# Minibinder variants against FtsE

The target is the bacterial cell division ATP-binding protein FtsE.

Target sequence: MIILRNVIKAYGSGKQALSGVTLTVPNEDFVFLVGGNGAGKSTLLKLLIRQEVATSGVIMVAGHDLKTLPDRRVPAFRQQLGVVFQDIRLFPQQTVEENVAFSLRVAGMDRRVGARDLVAEAMDLVGMSGYARRFPHQLSGGEQQRAAIARAIVRSPTLLLADEPTASLPPDVSWQIIELLGAINRRGVTVIVATHDRDVVNRMRRRVVELDAGMVTRDDRFGRFGTTASEQGVFKAQGAEWGEGGLTLPGVQGPNA

Starting binder sequence: MLYEIEFEYEGKRYRLVVDTDKKTVRVYDENGRKLTSSDKEPVDALLQKLWTYGVLPYELKLE

The two are predicted to dock like this:
């Protein structure tokens, strides 16, 4: 469960990246987050992972009030999260299997009985079972993204955040990645996908939340049809020009462990 | 296990070595010099890039 109430985020310049966001994402929901450049999508994702702290308002994520969450507990909170980025980032000198295992290794989970089974299961889920010993340079862009998704889900997170996961991929591969995120959602994971890909949004027919100038301007839920003139004769995808400044992490000050 | 990645920052290449057992990171410039906490700006920027490799749930300490 994700709950935002009147969330404002202002930076030192006085500019409000978010200007009063109210949004609820129930457990197991699948949400497309859309909007143009500078609309606030990247800021929203940073707040959800506690990379940034809201100027005001309430943010509840996975049962945690992020305003009152102590820095020393942020690493444990983040273990419930998986994150996937536009830039496919795999360690080039490590196999696919070793890249997926990275999330377990840094958590100290790699020495548990069954840890190798967790990696195999994550790789199987993303369709990479035969690729364990391959290196990133031996993979297509789509295969690299599947490996990054496996790394994001190997710890069985309850929430998966994907920031432009298909932006550098061809359309048919992009659709396969979005279908994979849908399959992950059907296994009980809450999924938020920040994207500007109108075709996949229109084709998936999932919840669409649009940001503009730091505010929610549209929130189309399941079962709602023909609510605006923009929907006449066209599959409803609130295509967005969105501010994809990328997810920026804080420096070493971010607590972990 | 040791994981290694190269990043570019302000036109220069840096090599990061993550030790997953110790939960530490070492940063080397292109001449092989190990960066320290006194190299604050490049270190902060490079560690921020590393978080996008799925280290988000964990804090790594500069070694």
């Amino acid at each position: 469960m994700i709950i935002l109430r009147n969330v404002i985020k202002a930076y030192g310049s006085g500019k409000q990246a978010l200007s009063g966001v109210t949004l609820t994402v129930p457990n197991e929901d699948f949400v497309f987050l859309v909007g143009g450049n500078g609309a606030g999508k990247s800021t929203l994702l940073k707040l959800l992972i506690r990379q940034e702290v809201a100027t005001s308002g309430v943010i509840m994520v996975a049962g945690h009030d992020l305003k009152t969450l102590p820095d020393r507990r942020v690493p444990a909170f983040r273990q419930q999260l998986g994150v996937v980025f536009q830039d496919i980032r795999l360690f080039p000198q490590q196999t696919v299997e070793e890249n997926v295992a990275f999330s377990l290794r840094v958590a100290g989970m790699d020495r548990r009985v069954g840890a190798r089974d967790l990696v195999a299961e994550a790789m199987d889920l993303v369709g990479m079972s035969g690729y364990a010993r391959r290196f990133p340079h031996q993979l297509s862009g789509g295969e690299q993204q599947r490996a990054a998704i496996a790394r994001a889900i190997v710890r069985s997170p309850t929430l998966l955040l994907a920031d432009e996961p298909t932006a550098s991929l061809p359309p048919d591969v992009s659709w396969q990645i979005i279908e994979l995120l849908g399959a992950i959602n059907r296994r009980g994971v809450t999924v938020i996908v920040a994207t500007h890909d109108r075709d996949v949004v229109n084709r998936m027919r999932r919840r669409v939340v649009e940001l503009d100038a730091g505010m929610v301007t549209r929130d189309d839920r399941f079962g709602r049809f023909g609510t605006t003139a923009s929907e006449q004769g066209v599959f409803k995808a609130q295509g967005a020009e969105w501010g994809e400044g990328g997810l920026t992490l804080p420096g070493v000050q971010g607590p972990n462990a | 296990m040791l994981y290694e990645i190269e990043f570019e920052y302000e036109g220069k290449r840096y090599r990061l070595v993550v030790d997953t057992d110790k939960k530490t990171v070492r940063v080397y410039d292109e001449n092989g010099r190990k960066l320290t906490s006194s190299d604050k700006e490049p270190v902060d920027a490079l560690l921020q890039k590393l978080w996008t490799y799925g280290v988000l749930p964990y804090e790594l300490k500069l070694e």

All structures and effects on binding described here are computed predictions, not measurements.

1. Versus the starting design, which is the first template, the binder with L2T and T52F is predicted to bind worse. Binder position 2, in the first strand, loses its backbone hydrogen bond to target Q94. In the binder's helix, F52 rests against target F85 as the threonine did, so the larger side chain finds no new partner. Either mutation could be responsible, and neither is kept.

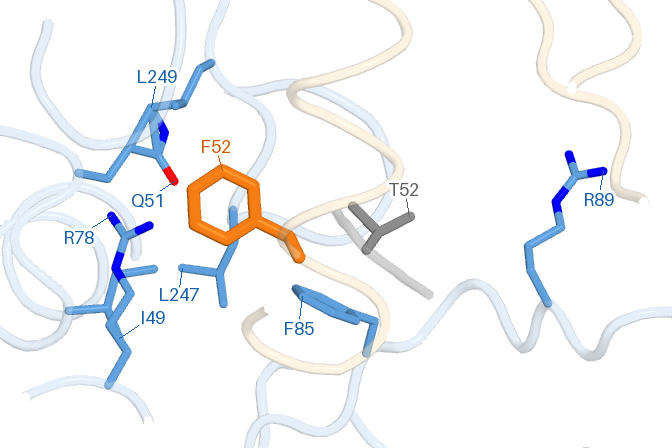
T52F near target F85 and R89, with the old side chain in gray, the new one in orange and target residues in blue. In every panel, a dashed line is a polar contact in that particular model; the description keeps to bonds found in a majority of the models.

2. Consider Y3N with D21Q. Relative to the template, the predicted affinity is greatly lowered. Binder Y3 lies against target F91, Q94, E98, F102 and R105, with hydrogen bonds to R105 and the E98 backbone, while binder D21 forms a salt bridge with target R111. The variant cannot be placed reliably on the target. Plausibly, asparagine is too small to fill the tyrosine's site, and neutral glutamine gives up the charge pairing. The template is unchanged.

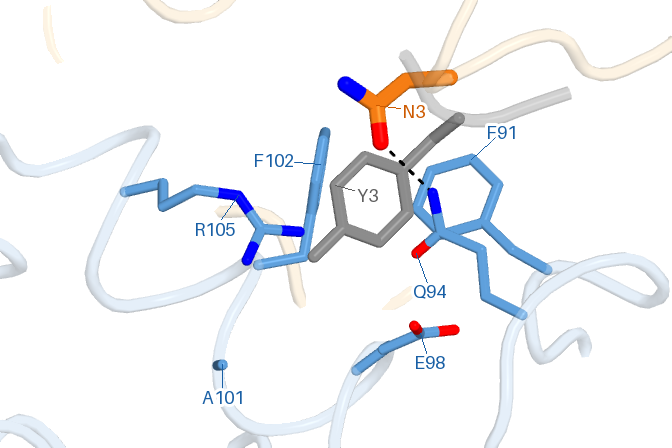
Y3N among target F91, Q94, E98, F102 and R105.

3. In this binder, W51F with P57D does not appreciably alter predicted binding. At helix position 51, phenylalanine keeps the tryptophan's contact with target R78 and also meets I49. In the binder's following loop, P57 rested on target Q79, whereas D57 only grazes P75, Q79 and V106. Neither original side chain appears essential, and the mutations are not carried forward.

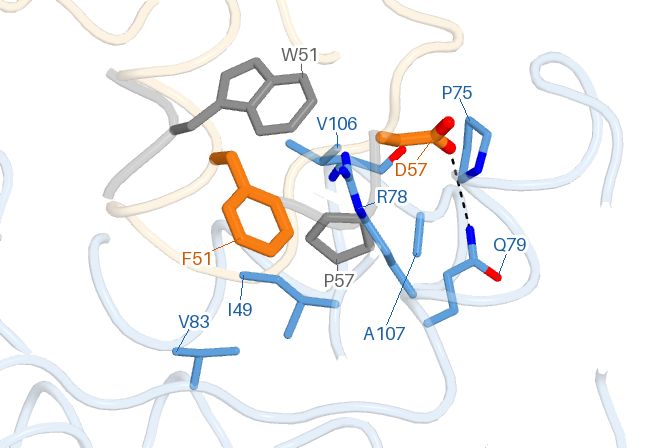
W51F and P57D with target I49, P75, R78, Q79 and V106.

4. T52H with Y58D is a predicted gain for binding. Binder H52 stays against target F85, adds a hydrogen bond to D87 and bonds to R151 through its own backbone. Binder position 58 leaves target V106 and A107 for P75 and R78, where the new carboxylate forms a salt bridge with the arginine. The whole binder shifts, bringing its E6 and F7 to target R89 while its first residues lose hydrogen bonds to target Q94 and E98. The new polar pairings may explain the gain, though the credit cannot be divided between the mutations. This variant becomes the template.

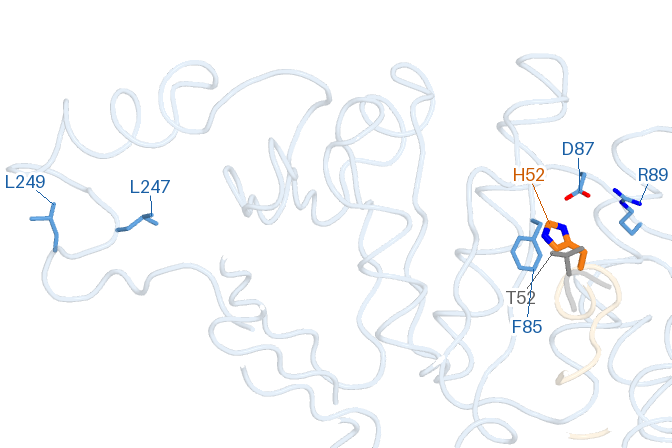
T52H beside target F85, D87 and R89.

5. Versus the template, the variant with M1Q and H52Y is expected to bind far worse. Binder Q1 keeps the methionine's contact with target R105 and adds hydrogen bonds to it and to Q94. Binder Y52 lies against target F85 and R89 but lacks the histidine's bonds to D87 and R151. Binder E6 and F7 also lose their hold on target R89, and binder G54 its backbone bond to target S103. Tyrosine may be too bulky here, although M1Q could contribute too. Both mutations are dropped.

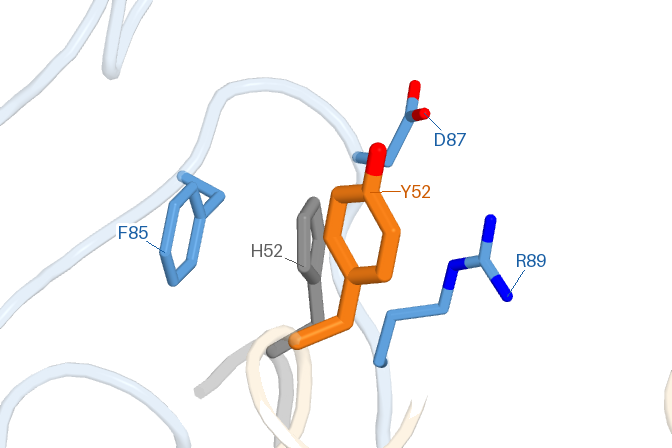
H52Y with target F85, D87 and R89.

6. Consider Y53G with L56Q. The modelled affinity stays about level with the template's. Binder Y53 lay against target R89 and F91, with a backbone hydrogen bond to R151, whereas glycine only brushes R151. Binder position 56 keeps target R78 but loses Q79, and binder H52 loses its bond to target D87. Meanwhile, binder L2 and Y3 regain their hydrogen bonds to target Q94 and E98, which may offset these losses. The ring at position 53 seems dispensable in this setting, and the template stays.

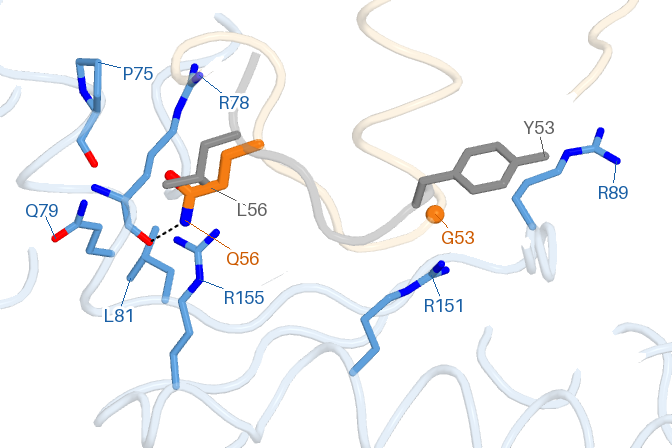
Y53G and L56Q near target R78, Q79, R89 and R151.

7. In this binder, I5A with F7E boosts predicted binding. Both positions are in the first strand, where A5 still reaches target F91 despite its smaller size. Binder E7 lies against target R89 as the phenylalanine did, and adds a salt bridge. Binder L2 and Y3 recover their bonds to target Q94 and E98, while binder E6 and H52 lose theirs to target R89 and D87. Matching the arginine's charge is a likely benefit, but alanine may also help the strand settle. Both mutations enter the template.

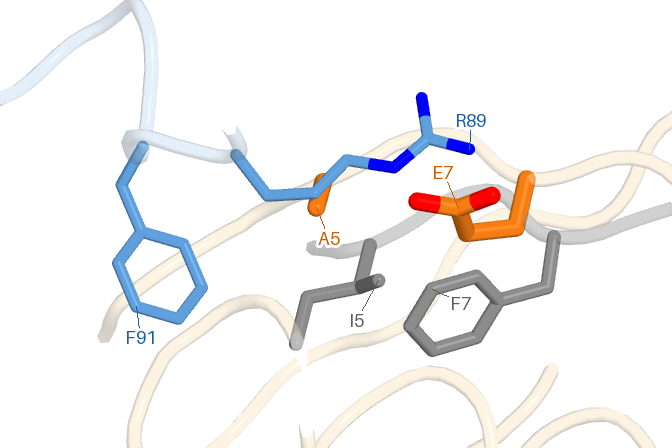
I5A and F7E next to target R89 and F91.

8. Y3Q with E7Y is a large predicted loss for binding. The mutations remove the binder ring that sits between target F91 and F102, along with the carboxylate that pairs with target R89. No dependable arrangement of the complex emerges, so the new contacts are unknown. Glutamine probably cannot replace the broad aromatic surface, nor tyrosine the charge. Neither is adopted.

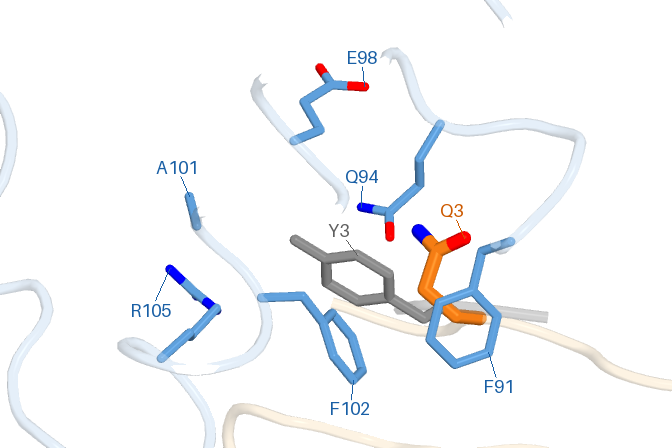
Y3Q with target F91, Q94, E98, F102 and R105.

9. Versus the template, the variant with A5E and D58E is computed to bind far worse. Binder E5 keeps the alanine's contact with target F91 and extends to P92. Binder E58 retains both the contact with target P75 and the salt bridge to R78. Apart from a lost hydrogen bond between binder Q48 and target Q51, the contacts offer little explanation. One possibility is the cost of stripping water from a carboxylate beside the nonpolar F91 and P92. The template is retained.

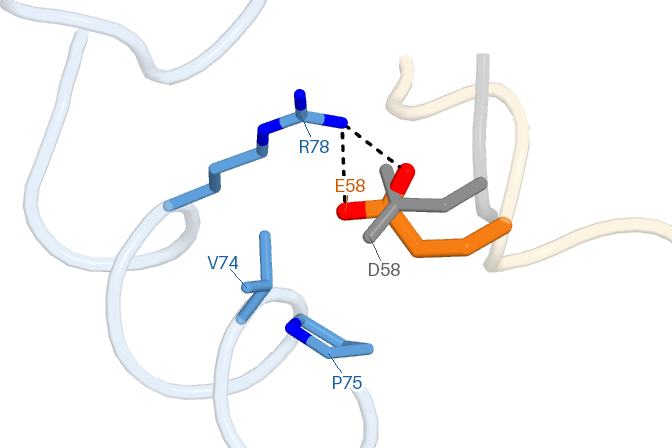
D58E beside target V74, P75 and R78.

10. Consider Y53W with E59F. Relative to the template, the predicted affinity is essentially unchanged. Binder W53 reproduces the tyrosine's contacts with target R89, L90 and F91 and its backbone bond to R151. In the binder's last loop, F59 stays on target V106 and trades the glutamate's salt bridge with R155 for contact with P75 and Q79. Binder H52 regains its bond to target D87 but loses that to R151. These exchanges may roughly cancel, and the mutations are not kept.

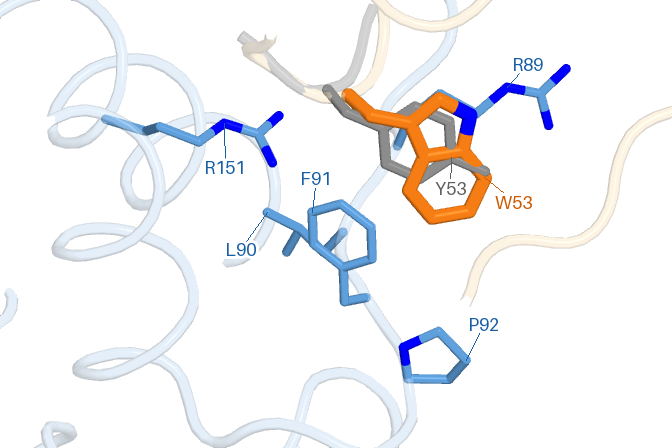
Y53W among target R89, L90, F91, P92 and R151.

11. In this binder, Y3D with H52T sharply reduces predicted binding. Binder D3 still touches target F91 and F102, and it forms a hydrogen bond with Q94 and a salt bridge with R105. However, the tyrosine's contacts with target E98 vanish, as does the backbone bond from binder L2 to target Q94. Binder T52 keeps the histidine's contacts with target F85, R89 and R151. This points to position 3 as the likelier cause, and suggests that a salt bridge is a poor substitute for the ring. The template stands.

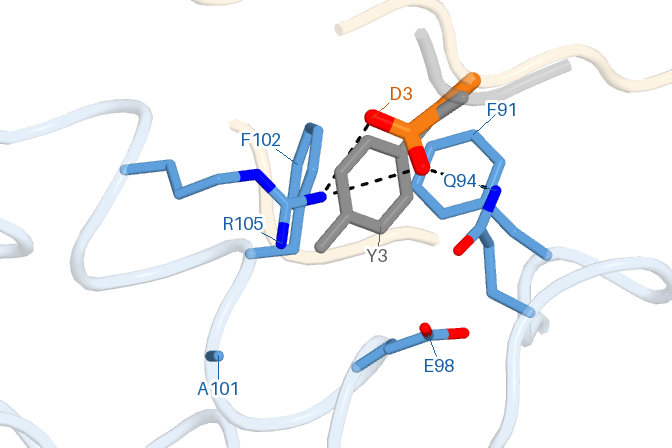
Y3D near target F91, Q94, E98, F102 and R105.

12. Y3K with W51D is a large loss for modelled binding. In the template, binder Y3 occupies the site at target F91 and F102, and binder W51 covers target I49, R78, V83 and F85. The variant's placement is too uncertain for its contacts to be read. Lysine lacks the ring and would bring a positive charge near target R105, which could explain the loss, though W51D may share in it. Neither mutation is carried forward.

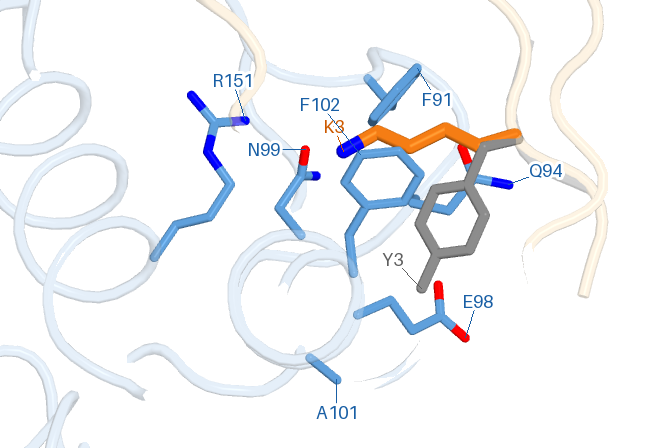
Y3K, with the variant laid onto the template's pose, near target F91, Q94, E98 and F102.

13. Versus the template, the variant with E4L and Y53E is predicted to bind far worse. Binder position 4 only skims target F91 and P92 with either side chain. Binder E53 keeps the contact with target R89 and the backbone bond to R151, but loses L90 and F91. Since glycine is tolerated here in variant 6, the missing ring alone is an unlikely explanation. A carboxylate near this nonpolar patch may be costly, or E4L may act in a way the contacts do not show. The template remains as it is.

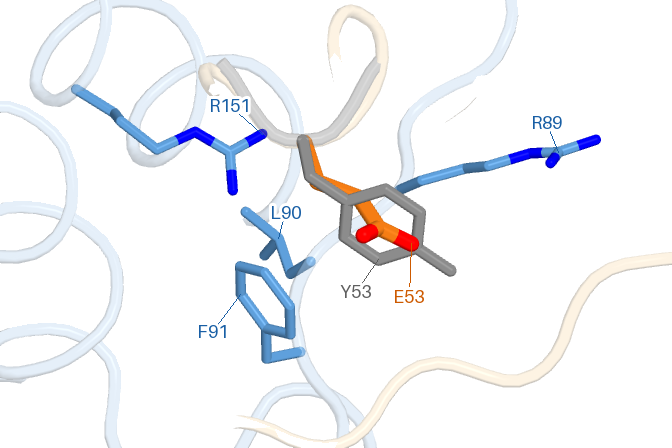
Y53E with target R89, L90, F91 and R151.

14. Consider W51T with L56S. Relative to the template, the predicted affinity is raised. Binder T51 gives up the tryptophan's contacts with target I49, R78 and V83, and scarcely reaches F85. Binder S56 stays against target R78 and adds a hydrogen bond that the leucine side chain could not make. Nearby, binder H52 regains its bond to target D87, and binder V55 settles onto target S103 and V106. The smaller side chains may together let the helix and loop seat better. This variant becomes the template.

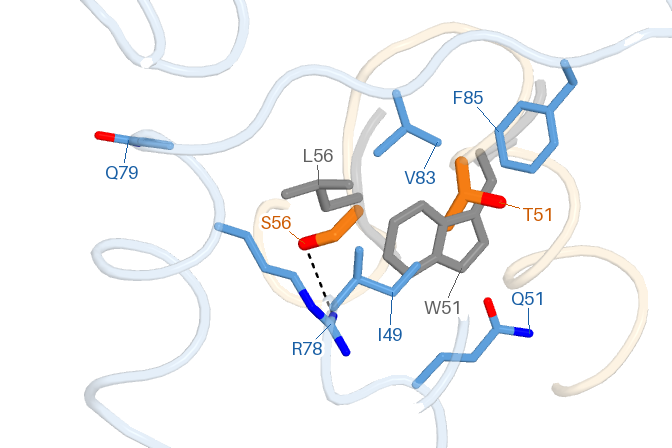
W51T and L56S near target I49, R78, V83 and F85.

15. In this binder, K23T with Q48Y reduces predicted binding. Binder K23, in the third strand, has only glancing contact with target V106, A107 and G108, and threonine grazes V106 alone. In the helix, binder Y48 keeps the glutamine's contact with target Q51 and adds a hydrogen bond to it. The contacts do not account for the loss, and neither mutation is kept.

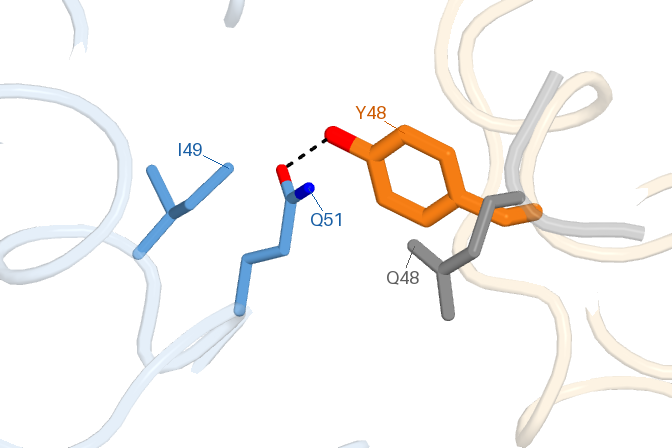
Q48Y beside target I49 and Q51.

The best design overall is variant 14, which carries I5A, F7E, W51T, T52H, L56S and Y58D. It is predicted to bind far better than the start, and its interface is modelled with confidence.

Final binder sequence: MLYEAEEEYEGKRYRLVVDTDKKTVRVYDENGRKLTSSDKEPVDALLQKLTHYGVSPDELKLE

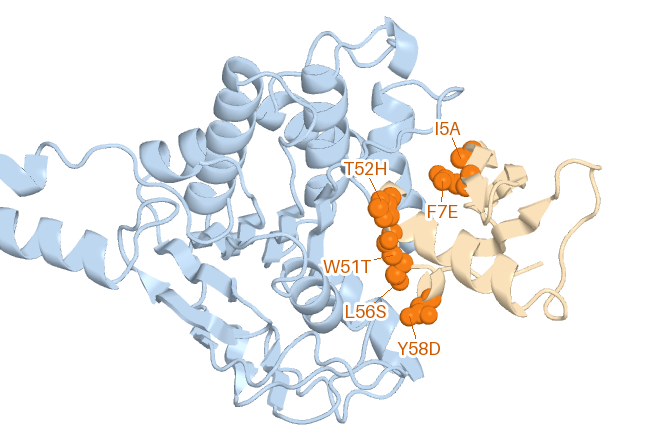
The final complex, with the target in pale blue, the binder in pale orange and the side chains that differ from the start as orange spheres.

Against FtsE, the predictions favor tyrosine at binder position 3, where it combines aromatic contact with target F91 and F102 and hydrogen bonds to R105 and the E98 backbone. Every variant replacing it fares far worse, although each also carries another mutation. They also favor acidic side chains facing the target's arginines: binder E7 at R89, D21 at R111 and D58 at R78. The pairing of binder E59 with target R155 appears replaceable.

Histidine suits binder position 52, beside target F85 and D87, and small polar residues at binder positions 51 and 56 are favored as a pair, with binder V55 lying against target F102, S103 and V106. Alanine suffices at binder position 5, and position 53 tolerates tyrosine, tryptophan or glycine. With the caution that all mutations come in pairs, the predictions argue against larger rings at binder position 52 and against glutamate at binder positions 5 and 53, next to the nonpolar surface around target F91.